The target is a blue (type 1) copper domain-containing protein from a Gemmatimonadota bacterium.

Target sequence: MRSKWLSLVSGIAGAVLLVSCGGSTSPYSTGGGGGGGGGGHSTTITVGNDFFSPALDTVPAGQVTFTWATPSNGHNVTWDTGPGGLLPLSSSTMMSGTYTQTLQTGTYTYHCTIHVAQAMRGTIVVQ

Starting minibinder sequence: QTPAEEINEIYREYLRQKNGPEAASRYSTPVLTPEEIRLDLELYRRQAERSRRFAETAEDPETARYNAMMFERYTRLVETYERLQ

Structure prediction before any mutation:
């Protein structure tokens, strides 16, 4: 007599519902490293040695301006993630001046490729 | 035209379209050290490859076109920076 070990819990059919989280990892980064400070709402982000301030920024859709504090060690804004794969043109390495981008609703992450060891990165949440 | 002028033109063209002439007129790259040139070159190569992949995989024609344009821009930057080395 064969025992029927048809589990009644098979009805739960591996509903490891990867409750599809919209097809992307949460856009929130672990927040800025370095001395960039906490969240803000400024449409101007300071590029300092070796940080972005605010490192976590929440803004309306529109322009965001990166402004290099002087003297500067040389930094860039290199975009890592953004809504729909529509990343702005990353900046060159700059020692002064400004770099302005128009951002759409969604979450953007970026970093300075020179200062990876210093965790020089930021997140912009565009609402 | 010099490589520095070409780099500035690439950025100013993009910024003019995206942010208007004021943002474009303020953009200027500094004279870079050899190490900074090498780091920028690596970043542009990575971003070119990323843009190429998104252009090839995008379902939306507008998104594909945007990333194809970005691939071209980053490719021009790579070629210009290679002449600086």
């Amino acid at each position: 007599m064969r025992s029927k070990w048809l589990s009644l819990v098979s009805g739960i059919a591996g509903a490891v519902l990867l409750v599809s989280c919209g097809g992307s990892t949460s856009p929130y980064s672990t927040g800025g490293g370095g001395g960039g400070g906490g969240g803000g709402h400024s449409t101007t982000i300071t590029v300092g040695n070796d940080f972005f301030s605010p490192a976590l920024d929440t803004v309306p859709a529109g322009q965001v301006t990166f402004t290099w504090a002087t003297p500067s060690n040389g930094h860039n804004v290199t975009w890592d993630t953004g809504p729909g794969g529509l990343l702005p043109l990353s900046s060159s390495t700059m020692m002064s001046g400004t770099y302005t981008q128009t951002l759409q609703t969604g979450t953007y992450t970026y970093h300075c490729t020179i200062h990876v060891a210093q965790a020089m990165r930021g997140t912009i949440v565009v609402q | 035209q010099t490589p520095a002028e070409e780099i500035n033109e690439i950025y100013r063209e993009y910024l003019r379209q995206k942010n208007g002439p004021e943002a474009a007129s303020r953009y200027s790259t500094p004279v870079l050290t050899p190490e900074e040139i090498r780091l920028d070159l690596e970043l542009y190569r990575r971003q070119a490859e990323r843009s190429r992949r998104f252009a090839e995989t995008a379902e939306d024609p507008e998104t594909a076109r945007y990333n194809a344009m970005m691939f071209e821009r980053y490719t021009r930057l790579v070629e210009t920076y290679e002449r600086l080395q």

Nothing here is measured experimentally; structures and binding effects alike are computational predictions.

Q: Should the binder mutant Tyr66→Phe + Met70→Tyr bind worse than the starting design?

A: Yes, far worse by prediction. Originally, binder Tyr66 rests against target Leu86 and hydrogen-bonds to the Leu87 backbone, while binder Met70 meets target Leu89. The mutant removes a bonding hydroxyl and swaps a flexible chain for a bulky ring. It cannot be placed reliably on the target, so the starting sequence remains the working design.

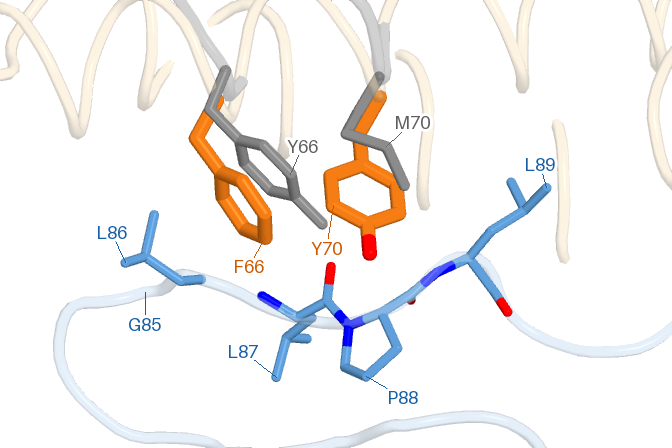
Tyr66→Phe + Met70→Tyr is laid onto the earlier pose, with old side chains gray, new ones orange and target Gly85 through Leu89 blue. In every panel, a dashed line is a polar contact in that particular model; a bond that most other predictions lack is treated as absent in the text.

Q: In which direction, if any, does Pro30→Met change binding?

A: Downward: predicted binding weakens. In the binder's loop, Pro30 lies against target Met94 and Met95. Methionine only grazes target Thr93, and binder Leu32 loses its contact with that threonine. Proline's rigid ring may help shape the loop, and it stays.

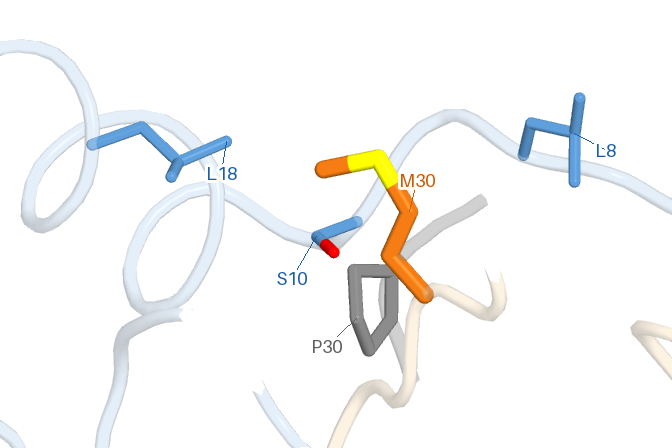
Pro30→Met is shown with target Leu8, Ser10 and Leu18, the old binder laid onto the new pose.

Q: Can I order Asn19→Tyr without worrying about losing binding?

A: No, binding is expected to drop sharply. Asn19, in binder helix 1, hydrogen-bonds to the backbones of target Thr100 and Thr102 and to the Thr102 side chain. Tyrosine keeps only the Thr102 backbone bond and adds one to target Gln101, while binder Tyr27 loses contacts with target Ser92 and Met94. The compact amide seems to fit better and is retained.

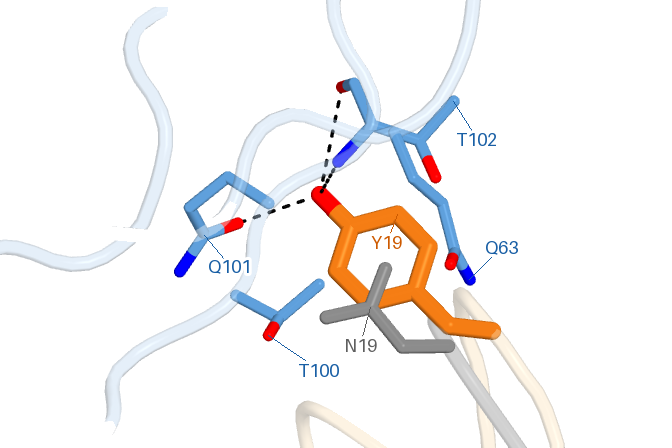
Asn19→Tyr is shown with target Gln63, Thr100, Gln101 and Thr102.

Q: Should Tyr44→Glu bind worse than the working design?

A: Yes, the prediction is far worse. Tyr44, in binder helix 3, only brushes target Ser91 and Ser92, yet glutamate leaves no dependable binding arrangement. Such light contact does not explain the loss, though the ring may support the binder's own fold. Tyr44 stays.

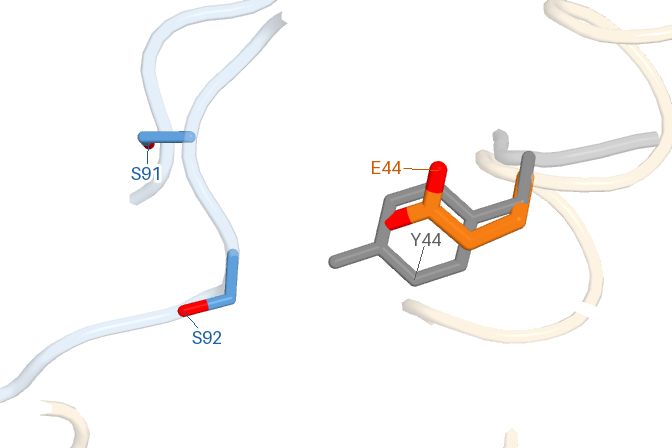
Tyr44→Glu appears beside target Ser91 and Ser92.

Q: Which way, if at all, does binding move with Asn19→Pro?

A: Steeply downward in the prediction, with no trustworthy placement of the binder. Proline cannot supply asparagine's hydrogen bonds to target Thr100 and Thr102, and it may also distort the binder's backbone here. The replacement is dropped.

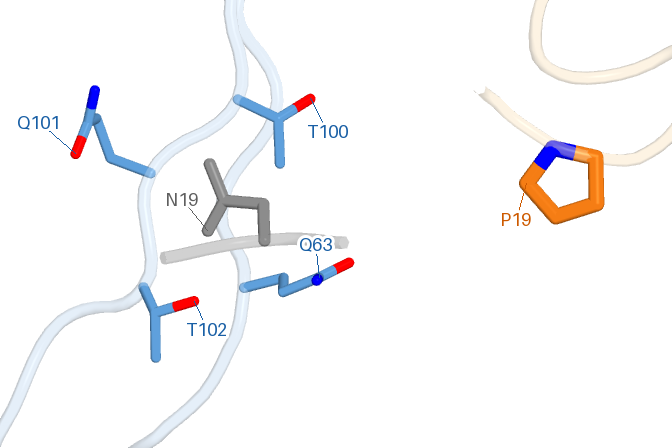
Asn19→Pro is laid onto the earlier pose beside target Gln63 and Thr100 through Thr102.

Q: Can I use Arg46→Gln without losing binding?

A: No, binding is predicted to fall. Arg46, in binder helix 3, just reaches target Thr113, whereas the shorter, neutral glutamine makes no consistent contact. Length or charge may matter, but this faint contact cannot settle the cause. Arg46 stays.

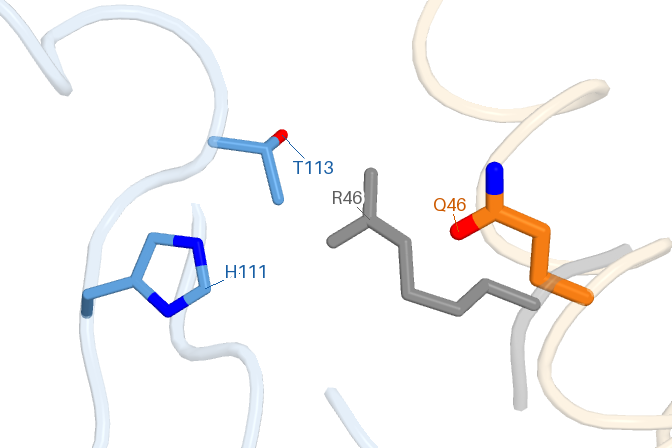
Arg46→Gln is shown with target His111 and Thr113.

Q: Should Tyr66→Phe alone bind worse than the working design?

A: Yes, modelled binding is far worse. The ring in binder helix 4 still meets target Leu86 and also touches Leu87, but the hydrogen bond to the Leu87 backbone is gone. The binder shifts, and its Tyr11, Asn19 and Tyr27 lose contacts with target Ser90, Thr100 and Ser92, respectively. Since only a hydroxyl is removed, that group probably helps position the whole binder. Tyr66 stays.

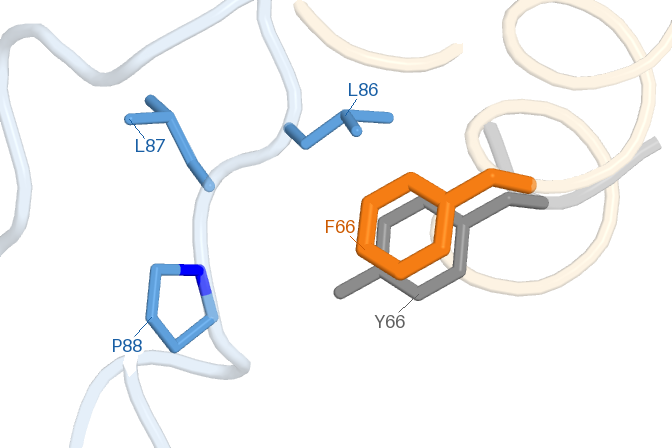
Tyr66→Phe appears with target Leu86, Leu87 and Pro88.

Q: What is the direction of any binding change with Leu43→Phe?

A: Downward: predicted binding deteriorates greatly. Leu43, in binder helix 3, sits against target Thr78. Phenylalanine keeps that contact and adds target Thr113, so the contacts alone do not explain the loss. A rigid ring may fit this surface less comfortably than leucine, which is kept.

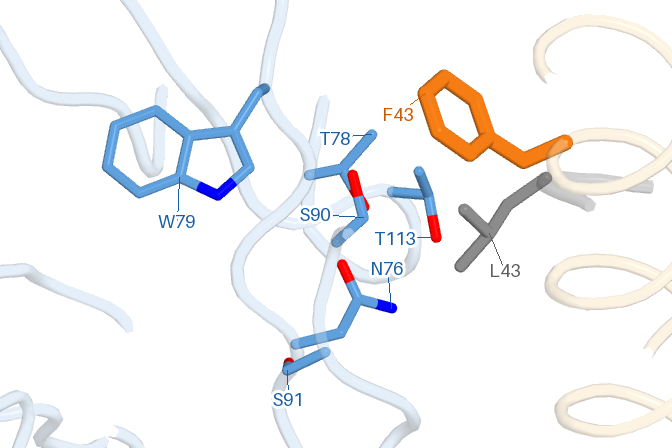
Leu43→Phe is shown among target Asn76, Thr78, Trp79, Ser90, Ser91 and Thr113.

Q: Can I order Glu36→Val without worrying about losing binding?

A: Yes, binding is predicted to improve. Both side chains touch target Thr93 from binder helix 3, but the preceding loop changes its grip. Binder Val31 gains a backbone-to-backbone hydrogen bond with target Thr93 and packing against Met94 and Met95, while binder Pro30 and Leu32 release target Met94 and Thr93, respectively. A small, uncharged valine may let the loop settle more favorably. Val36 enters the working design.

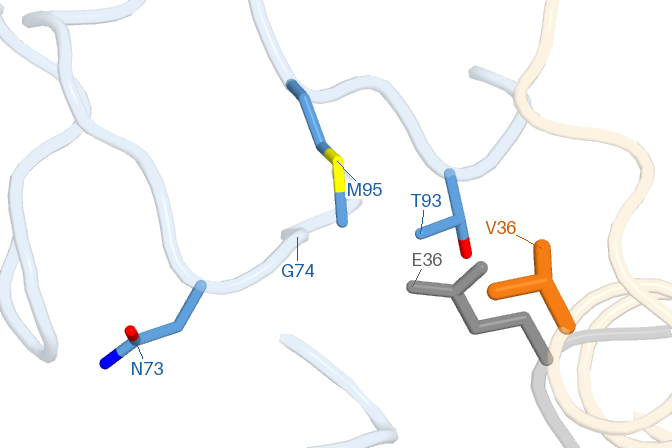
Glu36→Val appears with target Asn73, Gly74, Thr93 and Met95.

Q: Should Val31→Phe + Leu77→Phe bind worse than the updated working design?

A: Yes, it is predicted to be far worse. Binder Phe31 retains target Met95 but loses Met94 and Thr93, including the backbone bond. In binder helix 4, Phe77 presses against target Leu89, which leucine only skims. Binder Tyr11 also loses its bond to the target Ser92 backbone. Excess bulk in the loop is plausible, but neither replacement is isolated, and neither is kept.

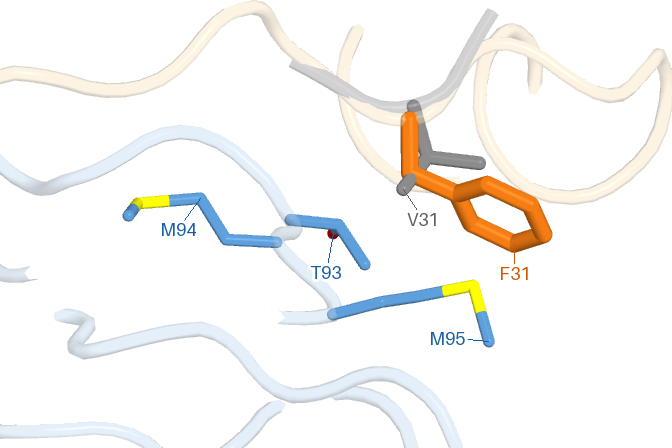
Val31→Phe is shown with target Thr93, Met94 and Met95.

Q: In which direction, if any, does Asn8→Leu + Arg65→Ala change binding?

A: Upward: computed binding improves. These positions, in binder helices 1 and 4, have no lasting target contact before or after. Elsewhere, binder Tyr14 gains packing against target Gln101, and binder Ser28 and Asn67 bond to the backbones of target Gly97 and Gly85, respectively. Leucine and alanine both suit helices, so a steadier fold may be responsible, though their shares are unknown. Both are carried forward.

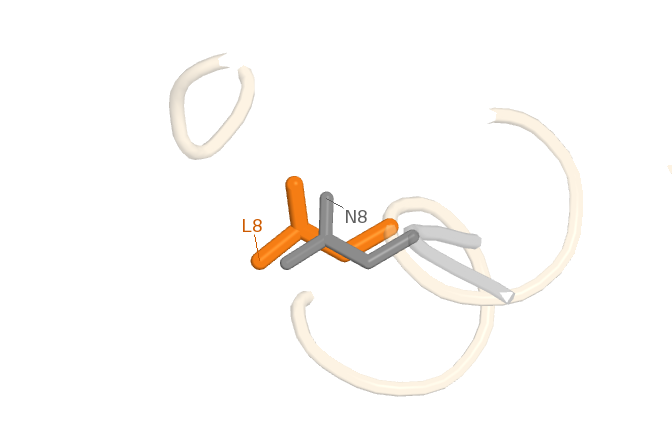
Asn8→Leu is shown with no target residue near enough to draw.

Q: Can I use Lys18→Met without losing binding?

A: Yes, binding is expected to hold steady. Either side chain, in binder helix 1, only grazes target Thr102, suggesting that lysine's charge contributes little. The working design is unchanged.

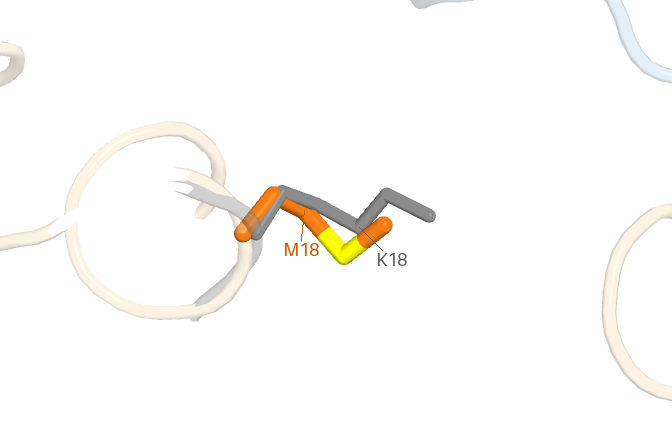
Lys18→Met appears with no target residue close enough to draw.

Q: Should Arg26→Tyr + Val31→Leu bind worse than the working design?

A: Yes, predicted binding is weaker. Arg26, in binder helix 2, bonds backbone to backbone with target Thr98, which tyrosine merely brushes. Binder Leu31 preserves the backbone bond to target Thr93 but loses Met94, and binder Asn67 loses its bond to target Gly85. Either replacement could loosen the fit, and both are dropped.

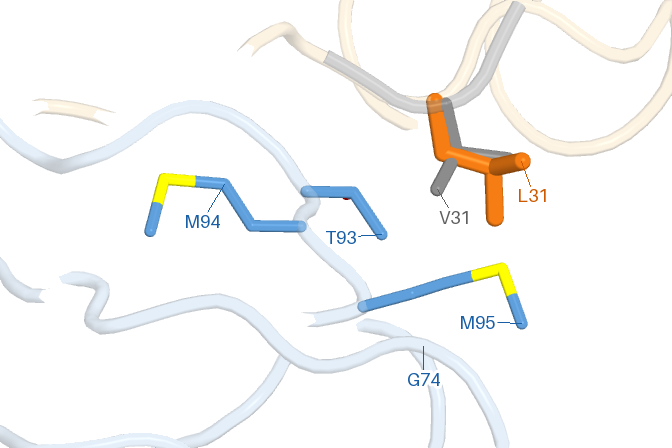
Val31→Leu is shown with target Gly74, Thr93, Met94 and Met95.

Q: Which way, if at all, does binding move with Tyr11→Phe + Leu15→Asn + Phe54→Lys?

A: Neither way: the prediction is about the same. In binder helix 1, Phe11 still covers target Leu89 through Ser91 but lacks tyrosine's bonds to the Ser90 and Ser92 backbones. Binder position 15 still skims target Thr100 and Gln101, while binder Lys54, in helix 3, gives up most contact with target Gly85. New bonds from binder Tyr44 to the target Ser91 and Ser92 backbones may compensate. None of the replacements is adopted.

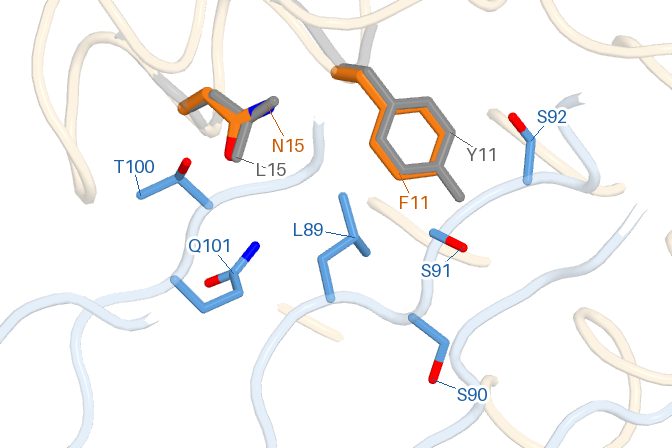
Tyr11→Phe + Leu15→Asn appears with target Leu89 through Ser92, Thr100 and Gln101.

Q: Can I order Asn19→Leu + Arg50→Phe without worrying about losing binding?

A: No, a large drop is predicted. Binder Leu19 touches target Gln63 and Thr100 through Thr102 but makes none of asparagine's hydrogen bonds. In binder helix 3, Phe50 keeps arginine's contact with target Leu87 and adds Gly85. Binder Arg26 loses its bond to target Thr98. Losing the amide would fit the other Asn19 results, although Phe50 may contribute. Both are rejected.

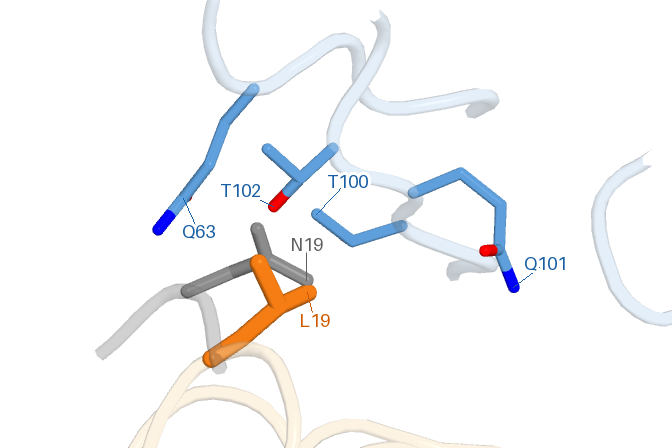
Asn19→Leu is shown with target Gln63 and Thr100 through Thr102.

Q: Should Lys18→Met + Pro61→Glu + Met70→Asn bind worse than the working design?

A: No, it is predicted to bind better. In binder helix 4, Asn70 keeps methionine's contact with target Leu89 and adds a hydrogen bond to the Leu87 backbone. Binder Met18 still only grazes target Thr102, and binder Glu61, like proline, makes no consistent contact. Binder Arg50 takes over from Gln47 in bonding to the target Trp79 backbone, and binder Phe54 gains target Leu87. The new amide is a plausible cause, but it is not isolated. All three replacements join the working design.

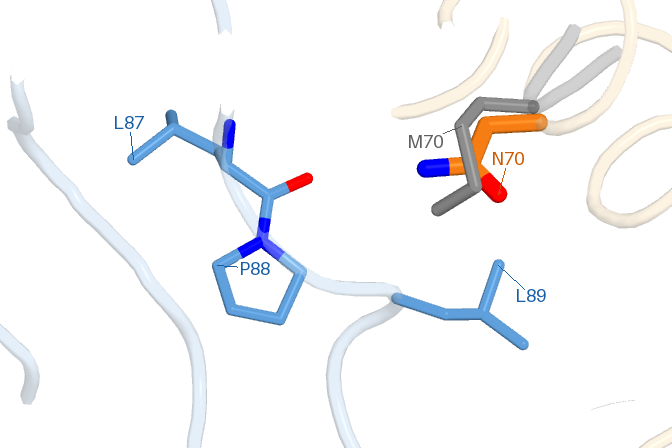
Met70→Asn appears with target Leu87, Pro88 and Leu89, the old binder laid onto the new pose.

Q: What is the direction of any binding change with Tyr11→Ile?

A: No clear change is predicted. Isoleucine keeps only target Leu89, giving up tyrosine's packing and hydrogen bonds along Ser90 through Ser92. Binder Tyr14 and Asn70 also lose bonds, but binder Leu15, Asn19 and Leu39 gain contacts with target Tyr99, Gln101 and Ile114, respectively. These changes may balance out. Tyr11 stays.

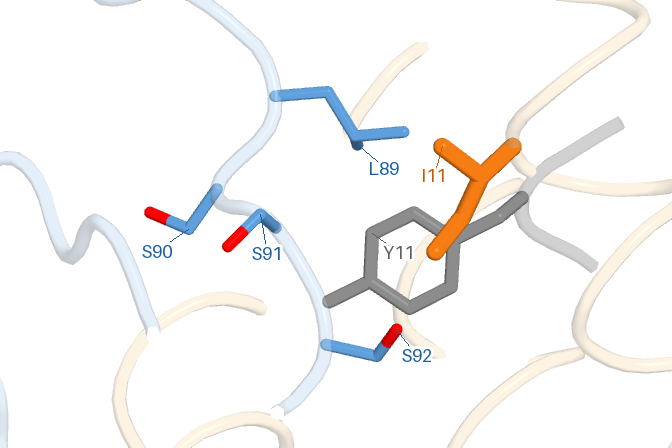
Tyr11→Ile is shown with target Leu89 through Ser92.

Q: Can I use Asn70→Phe without losing binding?

A: No, modelled binding falls sharply. Phenylalanine lies against target Pro88 and Leu89 but cannot make the bond to the Leu87 backbone. Binder Arg50 switches its backbone partner from target Trp79 to Gly85, and binder Phe54 loses target Leu87. A small polar group apparently suits this exposed backbone better than a ring. Asn70 stays.

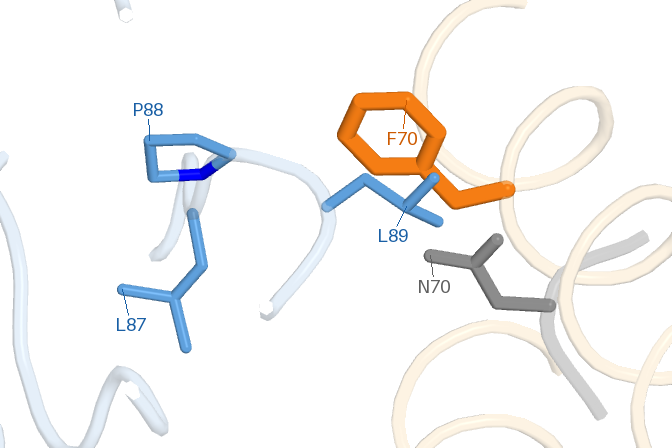
Asn70→Phe appears with target Leu87, Pro88 and Leu89.

Q: Should Tyr11→Trp + Tyr27→Phe + Glu62→Met bind worse than the working design?

A: No, it is predicted to be about the same. Binder Trp11 covers target Leu89 through Ser91 and Tyr99 without tyrosine's hydrogen bonds. In the binder's loop, Phe27 loses the bonds to target Ser92 and the packing against Met94 and Tyr99. In binder helix 4, Met62 newly reaches target Ala15. The binder shifts, and gains such as a bond from its Asp40 to target Ser92 may offset the losses. The mutant is not adopted.

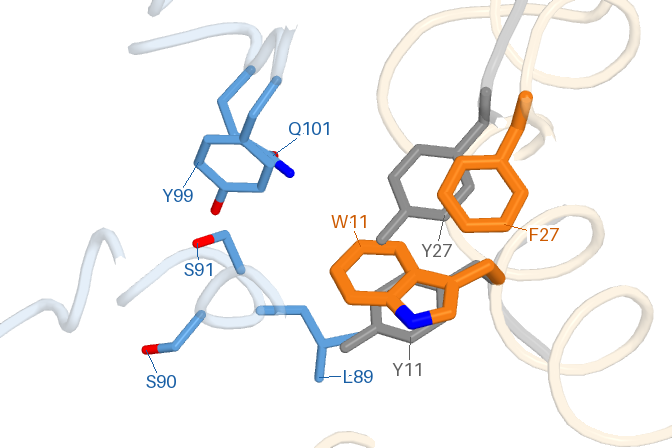
Tyr11→Trp + Tyr27→Phe is shown with target Leu89 through Ser91, Tyr99 and Gln101, the old binder laid onto the new pose.

The best design overall carries Asn8→Leu + Lys18→Met + Glu36→Val + Pro61→Glu + Arg65→Ala + Met70→Asn. It is predicted to bind far better than the start, with a confidently modelled interface.

Final sequence: QTPAEEILEIYREYLRQMNGPEAASRYSTPVLTPEVIRLDLELYRRQAERSRRFAETAEDEETAAYNAMNFERYTRLVETYERLQ

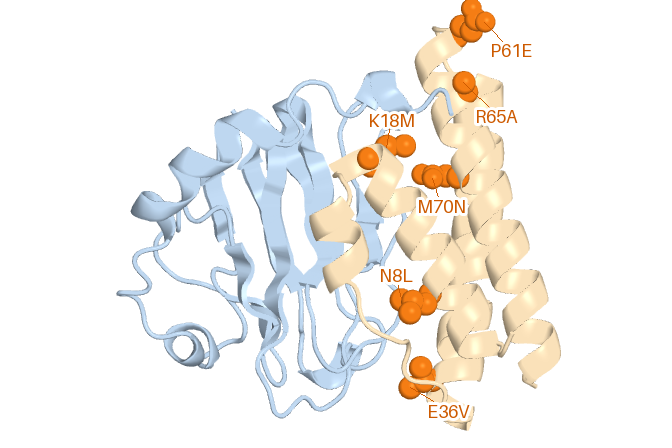
The final complex shows the target in pale blue and the binder in pale orange, with side chains that differ from the start as orange spheres.

The predictions favor a binder that hydrogen-bonds to the target's backbone from Gly85 through Thr102 while covering the leucines and methionines along that stretch. On the binder, the clearest needs are asparagine at 19, facing target Thr100 and Thr102, and tyrosine with its hydroxyl at 66, facing target Leu87. A small amide at binder position 70 appears to suit the same backbone, and compact valines at 31 and 36 suit the area around target Thr93.

They also favor keeping binder Pro30, Leu43, Tyr44 and Arg46, even where direct contact is light. Binder Tyr14, Asp40, Arg50, Phe54 and Tyr74 contribute contacts but are not tested individually. Position 11 tolerates other hydrophobic side chains despite its extensive contacts, and helix-friendly residues at 8 and 65 help as a pair. The changes to avoid, by these predictions, are removing the bonding groups at 19 and 66 and placing aromatic rings at 19, 43, 70 or possibly 31.